Side-chain replacements in a nanobody directed at group 10 secretory phospholipase A2

Target sequence: MLLLLLLLLLGPGPGFSEATRRSHVYKRGLLELAGTLDCVGPRSPMAYMNYGCYCGLGGHGEPRDAIDWCCYHHDCCYSRAQDAGCSPKLDRYPWKCMDHHILCGPAENKCQELLCRCDEELAYCLAGTEYHLKYLFFPSILCEKDSPKCN

Starting nanobody (VHH) sequence: QVQLVETGGGLVQAGGSLRLSCAASGRTVPFLRYAWFRQAPGTEREFVALIYLGGHARYADSVKGRFVISRDNDKNMAYLQMNSLKSEDTAIYYCGAVIFATGGPPDDPDRYAYWGQGTQVTVSS

The predicted pose of the binder on its target:
Amino acid sequence: MLLLLLLLLLGPGPGFSEATRRSHVYKRGLLELAGTLDCVGPRSPMAYMNYGCYCGLGGHGEPRDAIDWCCYHHDCCYSRAQDAGCSPKLDRYPWKCMDHHILCGPAENKCQELLCRCDEELAYCLAGTEYHLKYLFFPSILCEKDSPKCN
Amino acid sequence: QVQLVETGGGLVQAGGSLRLSCAASGRTVPFLRYAWFRQAPGTEREFVALIYLGGHARYADSVKGRFVISRDNDKNMAYLQMNSLKSEDTAIYYCGAVIFATGGPPDDPDRYAYWGQGTQVTVSS
């Protein structure tokens, strides 16, 4: 299938068969990430599945443009959540889309709040950016070895 | 780090307009989320408006329809256009900024890491 999406990207389903128990299910929390991006717009979450040096699978180097910087900071946000004991790729969180605005919560624990706020910040960061096709499927070899430090 | 400087405050008659500017300088300024807060004498700092990197904005109910926040990413500036000013808009207006906030609602002043020194807006009747 596709991968439908993979669930978005990476998880079309897979999970179908119990992917939920496997160690390589990277993307369970990505339903909310894709949903929040879709709520705000301006473009499909699929546009970011492999973009620049940081959008999609994470990466290294100097971010290439505004979209890539949004993804870089989102990676940093997830890293901070992991340091706080959360599992950004696995944890789900409650949220709603209301008229293109993300409403986080009500959270049952700090991880739900942290992860929703990471995705909310990304969605609004990406909104209004200009998309540059030259960065779609950007070769990782063109991304420098060192990355800016988070924060 | 990031430094913010507000300009554009002053005295204006009720019903008038002012435009505040917030100039950002520093290493990571292109990626800031900006907000304006205000504080009248004897009150706590009150949220006015915020604008995300991509241009999406939110406003306090008390200013919706009268104030417009905007940004110029090429100049690292944020602006607050204030129209139809009322005497209760009199306050010191502060520009706040953060690169990528976590931990709470975006209209909470504790979510902002950098602050300017404020600019006075006085609305006479």

The site on the phospholipase is largely helical. One stretch presents Trp69, His73, His74 and Cys77, and another presents Glu121, Leu122, Tyr124 and Cys125, placing an acidic side chain among aromatic and nonpolar ones. Residues are numbered sequentially along each chain, not by an antibody convention.

In the starting binder's first recognition loop, CDR1, Phe31 rests on target Trp69 and Arg33 forms a salt bridge with Glu121. In CDR2, Tyr52 meets target Tyr124, Leu53 meets Cys125, and His56 lies against His101 and Tyr124. In CDR3, Ile99 contacts target His73, while Phe100 spans His73, His74, Cys77, Glu121 and Leu122. Binder Ala101 makes a backbone hydrogen bond to Glu121, and Thr102 sits against Cys77.

All structures here are computed, and every gain, loss or absence of change is likewise an estimate rather than a measurement. Each design is built from and compared with the reference, the best design up to that point. All replacements are in the binder.

(1) Changing glycine 54 to glutamate, glycine 55 to phenylalanine and glycine 104 to glutamine is predicted to be damaging. In the reference, Gly54 skims target Tyr124, Cys125, Ala127 and Gly128, Gly55 grazes Ala127, and Gly104 lies near Glu113 and Arg117. The variant has no reliable placement on the target. Glycine allows close approach and unusual backbone angles, either of which might be lost here.

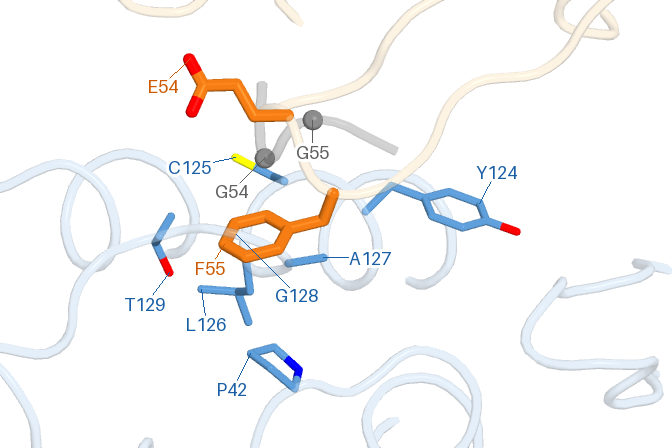
Glycine 54 to glutamate and glycine 55 to phenylalanine, overlaid on the earlier pose near target Tyr124, Ala127 and Gly128, with old side chains gray, new ones orange and target residues blue. Throughout, dashed lines are the polar contacts of just the one model drawn; the discussion ignores those that don't recur across predictions.

(2) With glycine 54 to glutamate, histidine 56 to tyrosine and isoleucine 99 to serine, the modelled interaction gets weaker. Serine offers less nonpolar surface than the isoleucine that meets target His73, and glutamate puts a charge where glycine approaches Ala127. Either could contribute, but the new pose is too uncertain to tell.

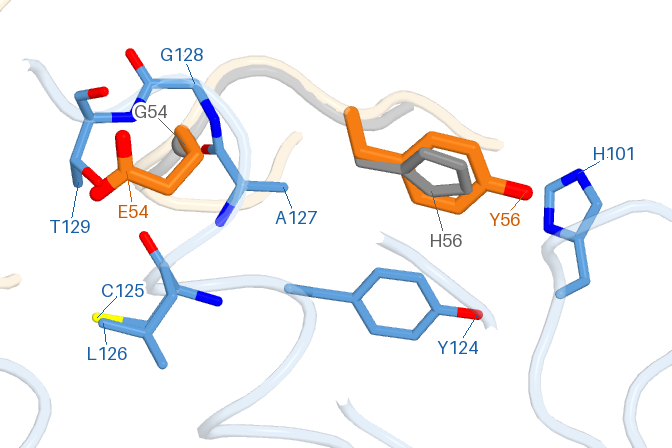
Glycine 54 to glutamate and histidine 56 to tyrosine, overlaid on the earlier pose near target His101, Tyr124 and Ala127.

(3) Phenylalanine 31 to leucine, together with tyrosine 52 to serine, weakens the modelled interaction. Both replacements remove a ring that lies against a target aromatic residue, Trp69 and Tyr124 respectively. Lost ring contact is a plausible cause, although no dependable pose is available to confirm it.

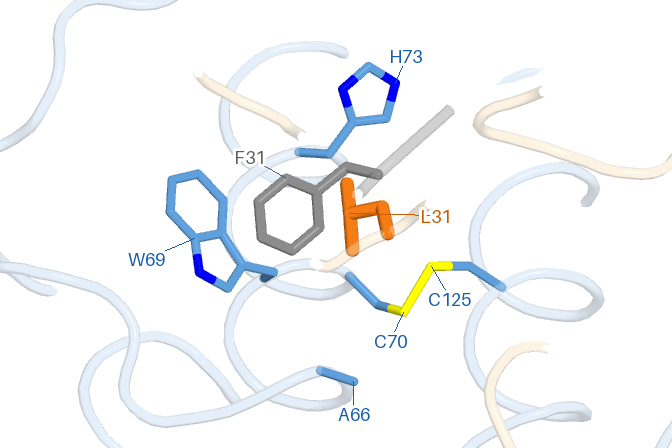
Phenylalanine 31 to leucine, with target Ala66, Trp69 and His73.

(4) The combination of arginine 33 to tyrosine, tyrosine 52 to tryptophan and glycine 54 to glutamine is predicted to be damaging. Neutral tyrosine cannot reproduce the salt bridge to target Glu121, and the other replacements add bulk near Tyr124. The binder's position becomes uncertain, and these possible costs cannot be separated.

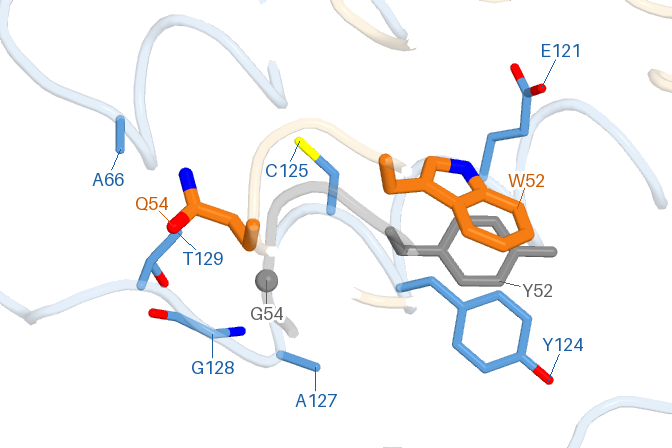
Glycine 54 to glutamine and tyrosine 52 to tryptophan, with target Glu121, Tyr124 and Cys125.

(5) Tyrosine 52 to leucine and alanine 101 to threonine give a weaker modelled interaction. The first removes the ring beside target Tyr124, and the second adds a branched side chain where the backbone bonds to Glu121. No trustworthy arrangement emerges to show which matters.

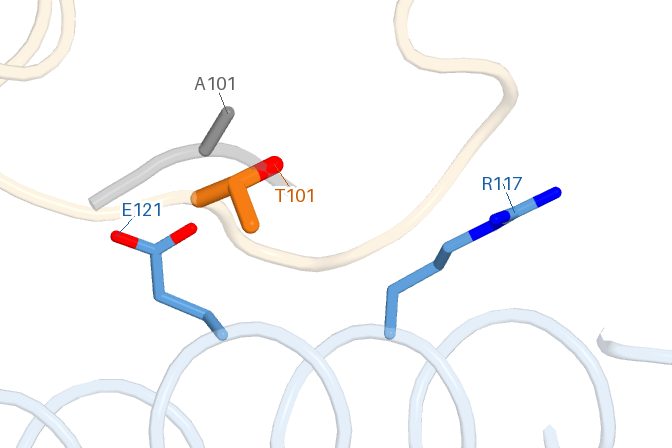
Alanine 101 to threonine, with target Arg117 and Glu121.

(6) Alanine 101 to isoleucine, made alone, is predicted to be damaging. The variant cannot be placed with confidence, so the fate of the hydrogen bond to target Glu121 is unknown. One possibility is that a bulky side chain has too little room beside binder Phe100.

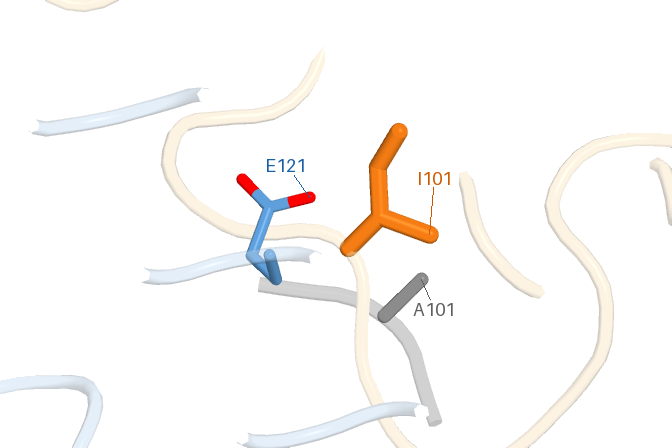
Alanine 101 to isoleucine, with target Glu121.

(7) On changing leucine 53 to isoleucine, the modelled interaction gets weaker, and the starting sequence remains the reference. Leucine rests on target Cys125, whereas its isomer yields no reliable pose. Branching closer to the backbone may suit this version of the interface poorly, but the contacts do not establish a cause.

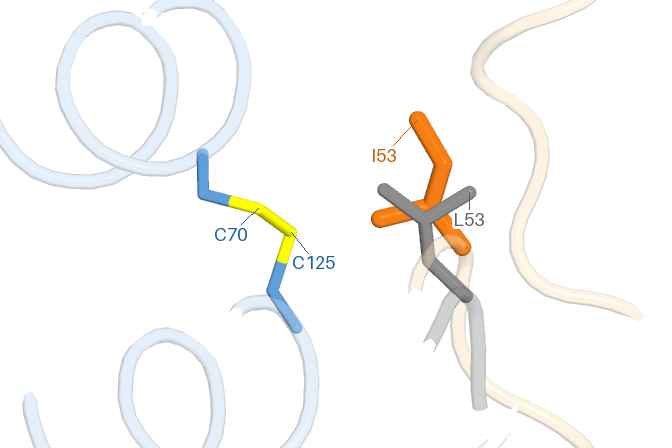
Leucine 53 to isoleucine, with target Cys70 and Cys125.

(8) Phenylalanine 31 to tyrosine is predicted to be advantageous, and this design becomes the reference. The ring stays against target Trp69, and the residue now also reaches Ala66. Tyrosine differs only by a hydroxyl group, so the gain probably comes from extending the contact while preserving the aromatic pairing.

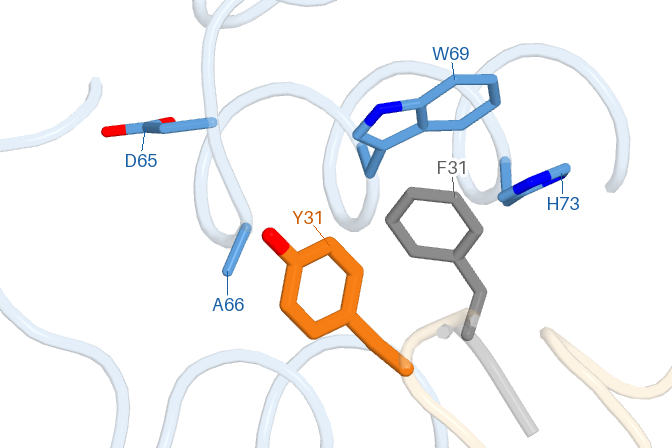
Phenylalanine 31 to tyrosine, with target Asp65, Ala66 and Trp69.

(9) Alanine 101 to isoleucine, now in the Tyr31 background, weakens the modelled interaction and is not kept. Alanine only brushes target Cys77 and Glu121, while isoleucine lies against both and against His73. These added contacts do not explain the loss, although binder Phe100 engages the same residues in the reference, so the two large neighbours may compete for space.

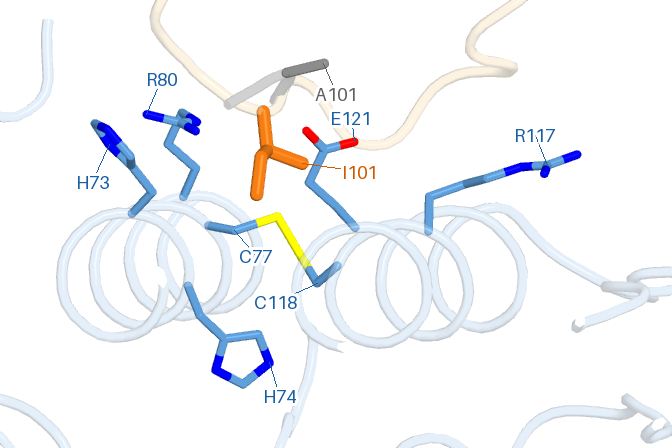
Alanine 101 to isoleucine, with target His73, Cys77 and Glu121.

(10) Together, tyrosine 31 to tryptophan, tyrosine 52 to methionine and threonine 102 to glutamate are predicted to be severely damaging. In the reference, Tyr31 meets target Ala66 and Trp69, Tyr52 meets Glu121 and Tyr124, and Thr102 meets Arg80. Glutamate could in principle pair with that arginine, but no credible pose results. Disturbing all three loops at once may account for the size of the loss.

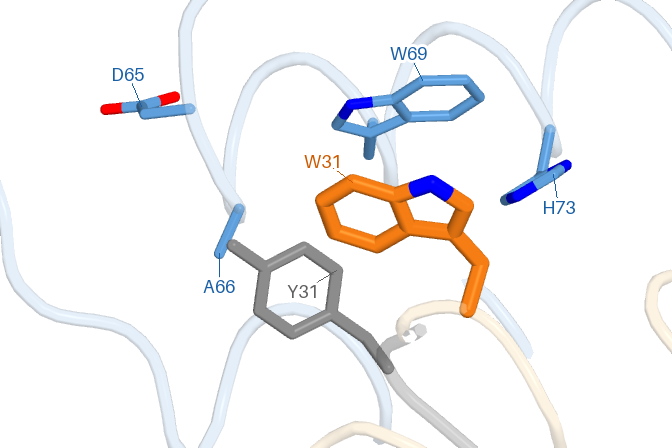
Tyrosine 31 to tryptophan, with target Ala66, Trp69 and His73.

(11) With phenylalanine 100 to proline, the modelled interaction gets stronger, giving a new reference. Proline keeps contact with target His73 and Glu121 but gives up His74, Cys77 and Leu122, and the binder shifts. Binder Leu53 now reaches target Trp69, His56 reaches Ala127 and Arg58 reaches Tyr124, while Tyr31 leaves Ala66 and Ile99 leaves His73. Arg58 also moves clear of the like charge on target Arg117. The benefit may lie in this repositioning and in proline's restraint of the loop, since position 100 itself covers less of the target.

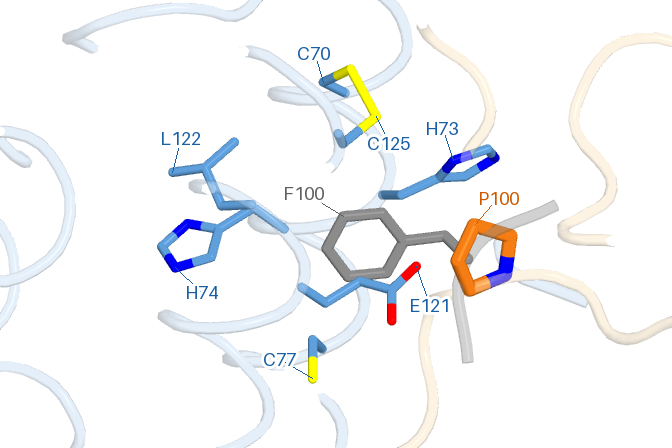
Phenylalanine 100 to proline, with target His73, His74, Cys77, Glu121 and Leu122.

(12) Glycine 103 to serine with glycine 104 to phenylalanine is predicted to be damaging. Both glycines lightly touch the target around Arg117. Afterwards, Ser103 has no consistent partner, while Phe104 lies on Cys77, Arg117 and Glu121. Binder Thr102 gains target Arg80, but Arg58, Ile99 and Pro105 lose Tyr124, Asn151 and Arg117, respectively. The new ring's contacts apparently fail to offset the disturbance elsewhere.

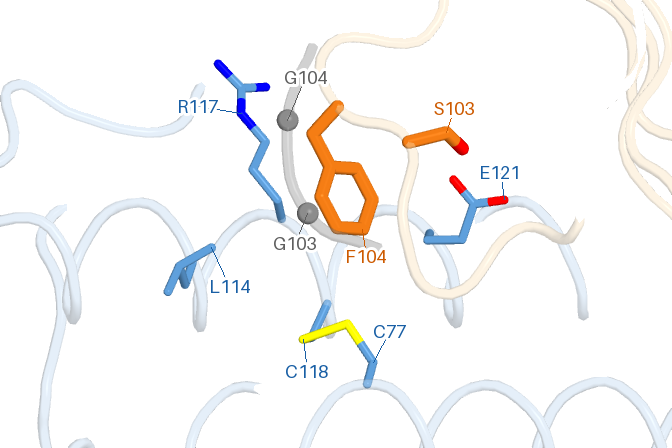
Glycine 103 to serine and glycine 104 to phenylalanine, with target Cys77, Arg117 and Glu121.

(13) Leucine 53 to isoleucine, isoleucine 99 to proline and alanine 101 to isoleucine strengthen the modelled interaction, and all pass into the reference. Where Ala101 meets target Cys76, Ile101 covers His73, His74, Cys77, Glu121 and Leu122, the patch once held by binder Phe100, and makes a backbone hydrogen bond to Arg80. Ile53 keeps target Cys125 but loses Trp69, which binder Pro30 picks up. Position 99 trades target Asn151 for a light touch on His73, Pro100 exchanges Glu121 for Cys125, and the Thr102 backbone bonds to Glu121. Both isoleucine replacements are unfavorable singly in earlier backgrounds. Removing Phe100 may have made room for Ile101, although this design isolates none of its three replacements.

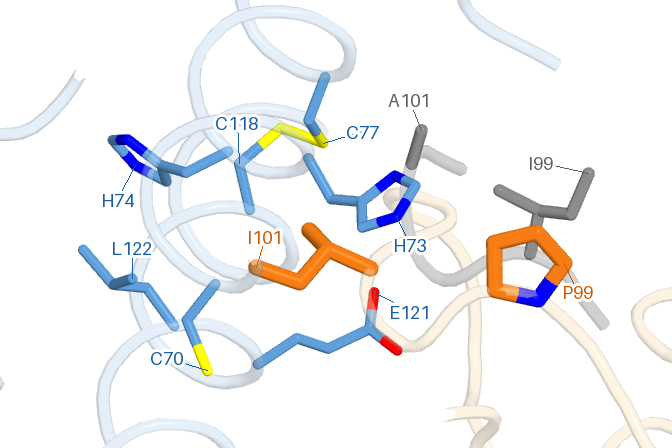
Alanine 101 to isoleucine and isoleucine 99 to proline, with target His73, His74, Cys77, Glu121 and Leu122.

(14) Glycine 104 to isoleucine makes the modelled interaction much weaker. Glycine skims target Arg117 and Glu121, and isoleucine, despite its size, only grazes Arg117. Binder Pro100 loses target Cys125, and Ile101 loses His74 and Leu122. A new salt bridge from binder Arg111 to Glu121 does not compensate. A branched residue here probably distorts the loop that seats Ile101.

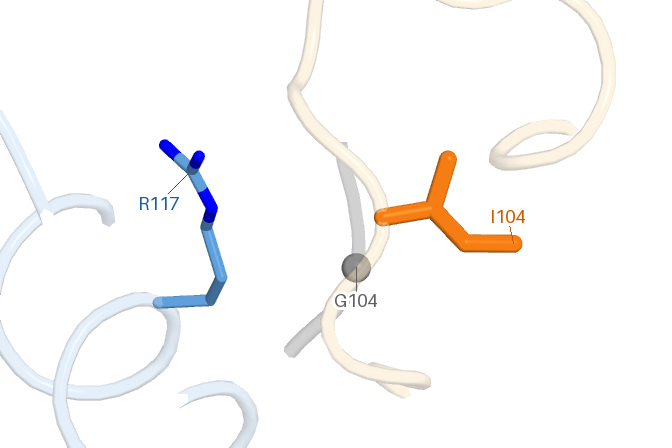
Glycine 104 to isoleucine, with target Arg117.

(15) Changing proline 30 to arginine, proline 99 to isoleucine and proline 100 to isoleucine is predicted to be damaging. Position 30 loses target Trp69, Ile99 turns to Asn151, and Ile100 meets Cys77 and Glu121 instead of His73 and Cys125. The binder moves, and its Gly54 forms a backbone-to-backbone hydrogen bond with Cys125, but Ile101 loses His73, His74 and its bond to Arg80. This suggests that the CDR3 prolines help to position Ile101.

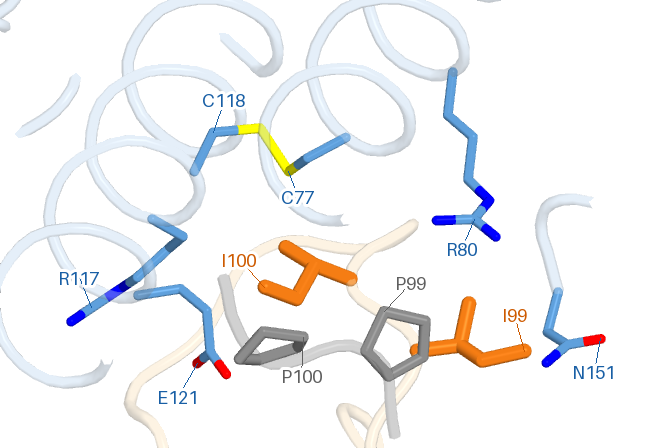
Proline 99 to isoleucine and proline 100 to isoleucine, with the old binder overlaid on the new pose near target Cys77, Glu121 and Asn151.

(16) When histidine 56 to valine accompanies glycine 104 to isoleucine, the modelled interaction gets weaker. Valine preserves the contacts with target Tyr124 and Ala127, and position 104 still only brushes Arg117 and Glu121. Binder Pro100 again loses Cys125, which points to Ile104 as a likely cause, though the penalty is smaller than in design 14.

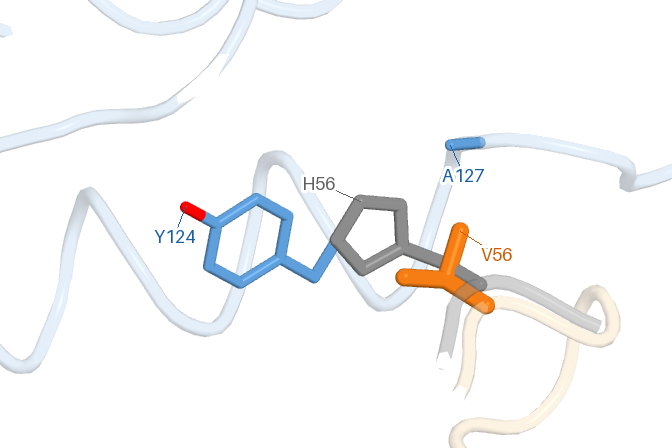
Histidine 56 to valine, with target Tyr124 and Ala127.

(17) Tyrosine 31 to tryptophan paired with tyrosine 52 to tryptophan is predicted to be damaging. Trp31 adds target Asp65 to Ala66 and Trp69, and Trp52 retains tyrosine's partners, including the hydrogen bond to Glu121. Elsewhere, binder Pro30 loses Trp69, Pro100 trades Cys125 for Glu121, and Ile101 trades His74 for Cys76 and Asn151. The larger rings seem to fit locally while nudging CDR3 out of place.

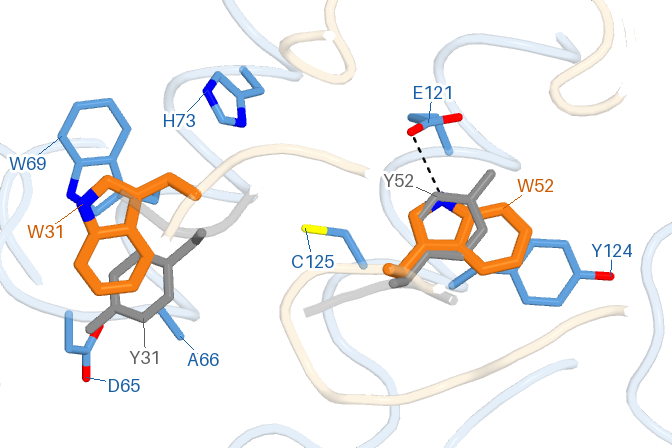
Tyrosine 31 to tryptophan and tyrosine 52 to tryptophan, with target Asp65, Trp69, Glu121 and Tyr124.

(18) Proline 30 to lysine with proline 105 to asparagine is predicted to be advantageous, and both are kept. Pro30 rests on target Trp69 and Pro105 grazes Arg117, whereas neither new residue contacts the target consistently. The contacts therefore do not explain the gain, and a helpful change in loop flexibility is only a possibility.

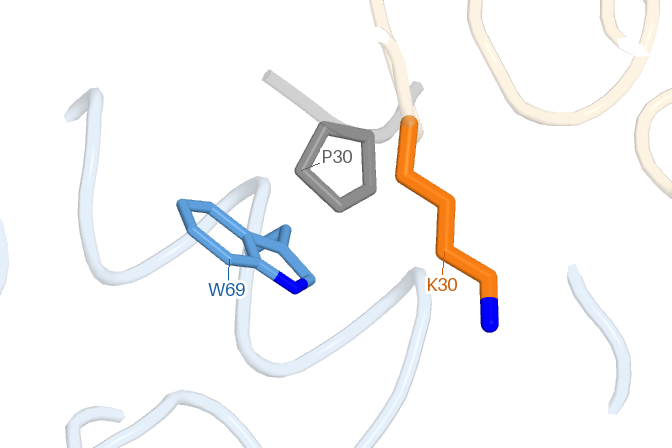
Proline 30 to lysine, with target Trp69.

Design 18 is the best overall, with a confidently modelled interface and a predicted interaction far more favorable than at the start. It carries Lys30, Tyr31, Ile53, Pro99, Pro100, Ile101 and Asn105.

Final nanobody sequence: QVQLVETGGGLVQAGGSLRLSCAASGRTVKYLRYAWFRQAPGTEREFVALIYIGGHARYADSVKGRFVISRDNDKNMAYLQMNSLKSEDTAIYYCGAVPPITGGNPDDPDRYAYWGQGTQVTVSS

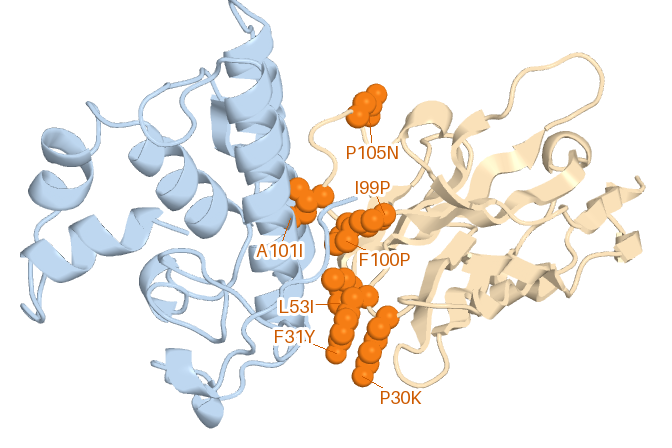
The whole final complex, with the target pale blue, the binder pale orange and side chains that differ from the start as orange spheres.

The predictions favor a binder that places one large nonpolar side chain on the target patch formed by His73, His74, Cys77, Cys118, Glu121 and Leu122. Binder Ile101 serves this role when preceded by compact prolines at 99 and 100. Target Glu121 is also met with polar partners: a salt bridge from Arg33, a hydrogen bond from Tyr52, and backbone hydrogen bonds from Thr102 and Gly103. The backbone at 101 and 102 additionally bonds to target Arg80. Around this core, the favored design has tyrosine at 31 against target Ala66 and Trp69, Tyr52 and His56 against Tyr124, and an aliphatic residue at 53 against Cys125.

The predictions disfavor bulk at binder position 104, and isoleucine at 101 while phenylalanine occupies 100. On the less direct evidence of combined replacements, they also argue against replacing Gly54 or Tyr52, removing the charge at 33, or enlarging position 31 to tryptophan. Added contacts tend not to help when they come at the expense of the way CDR3 sits on the target's helices.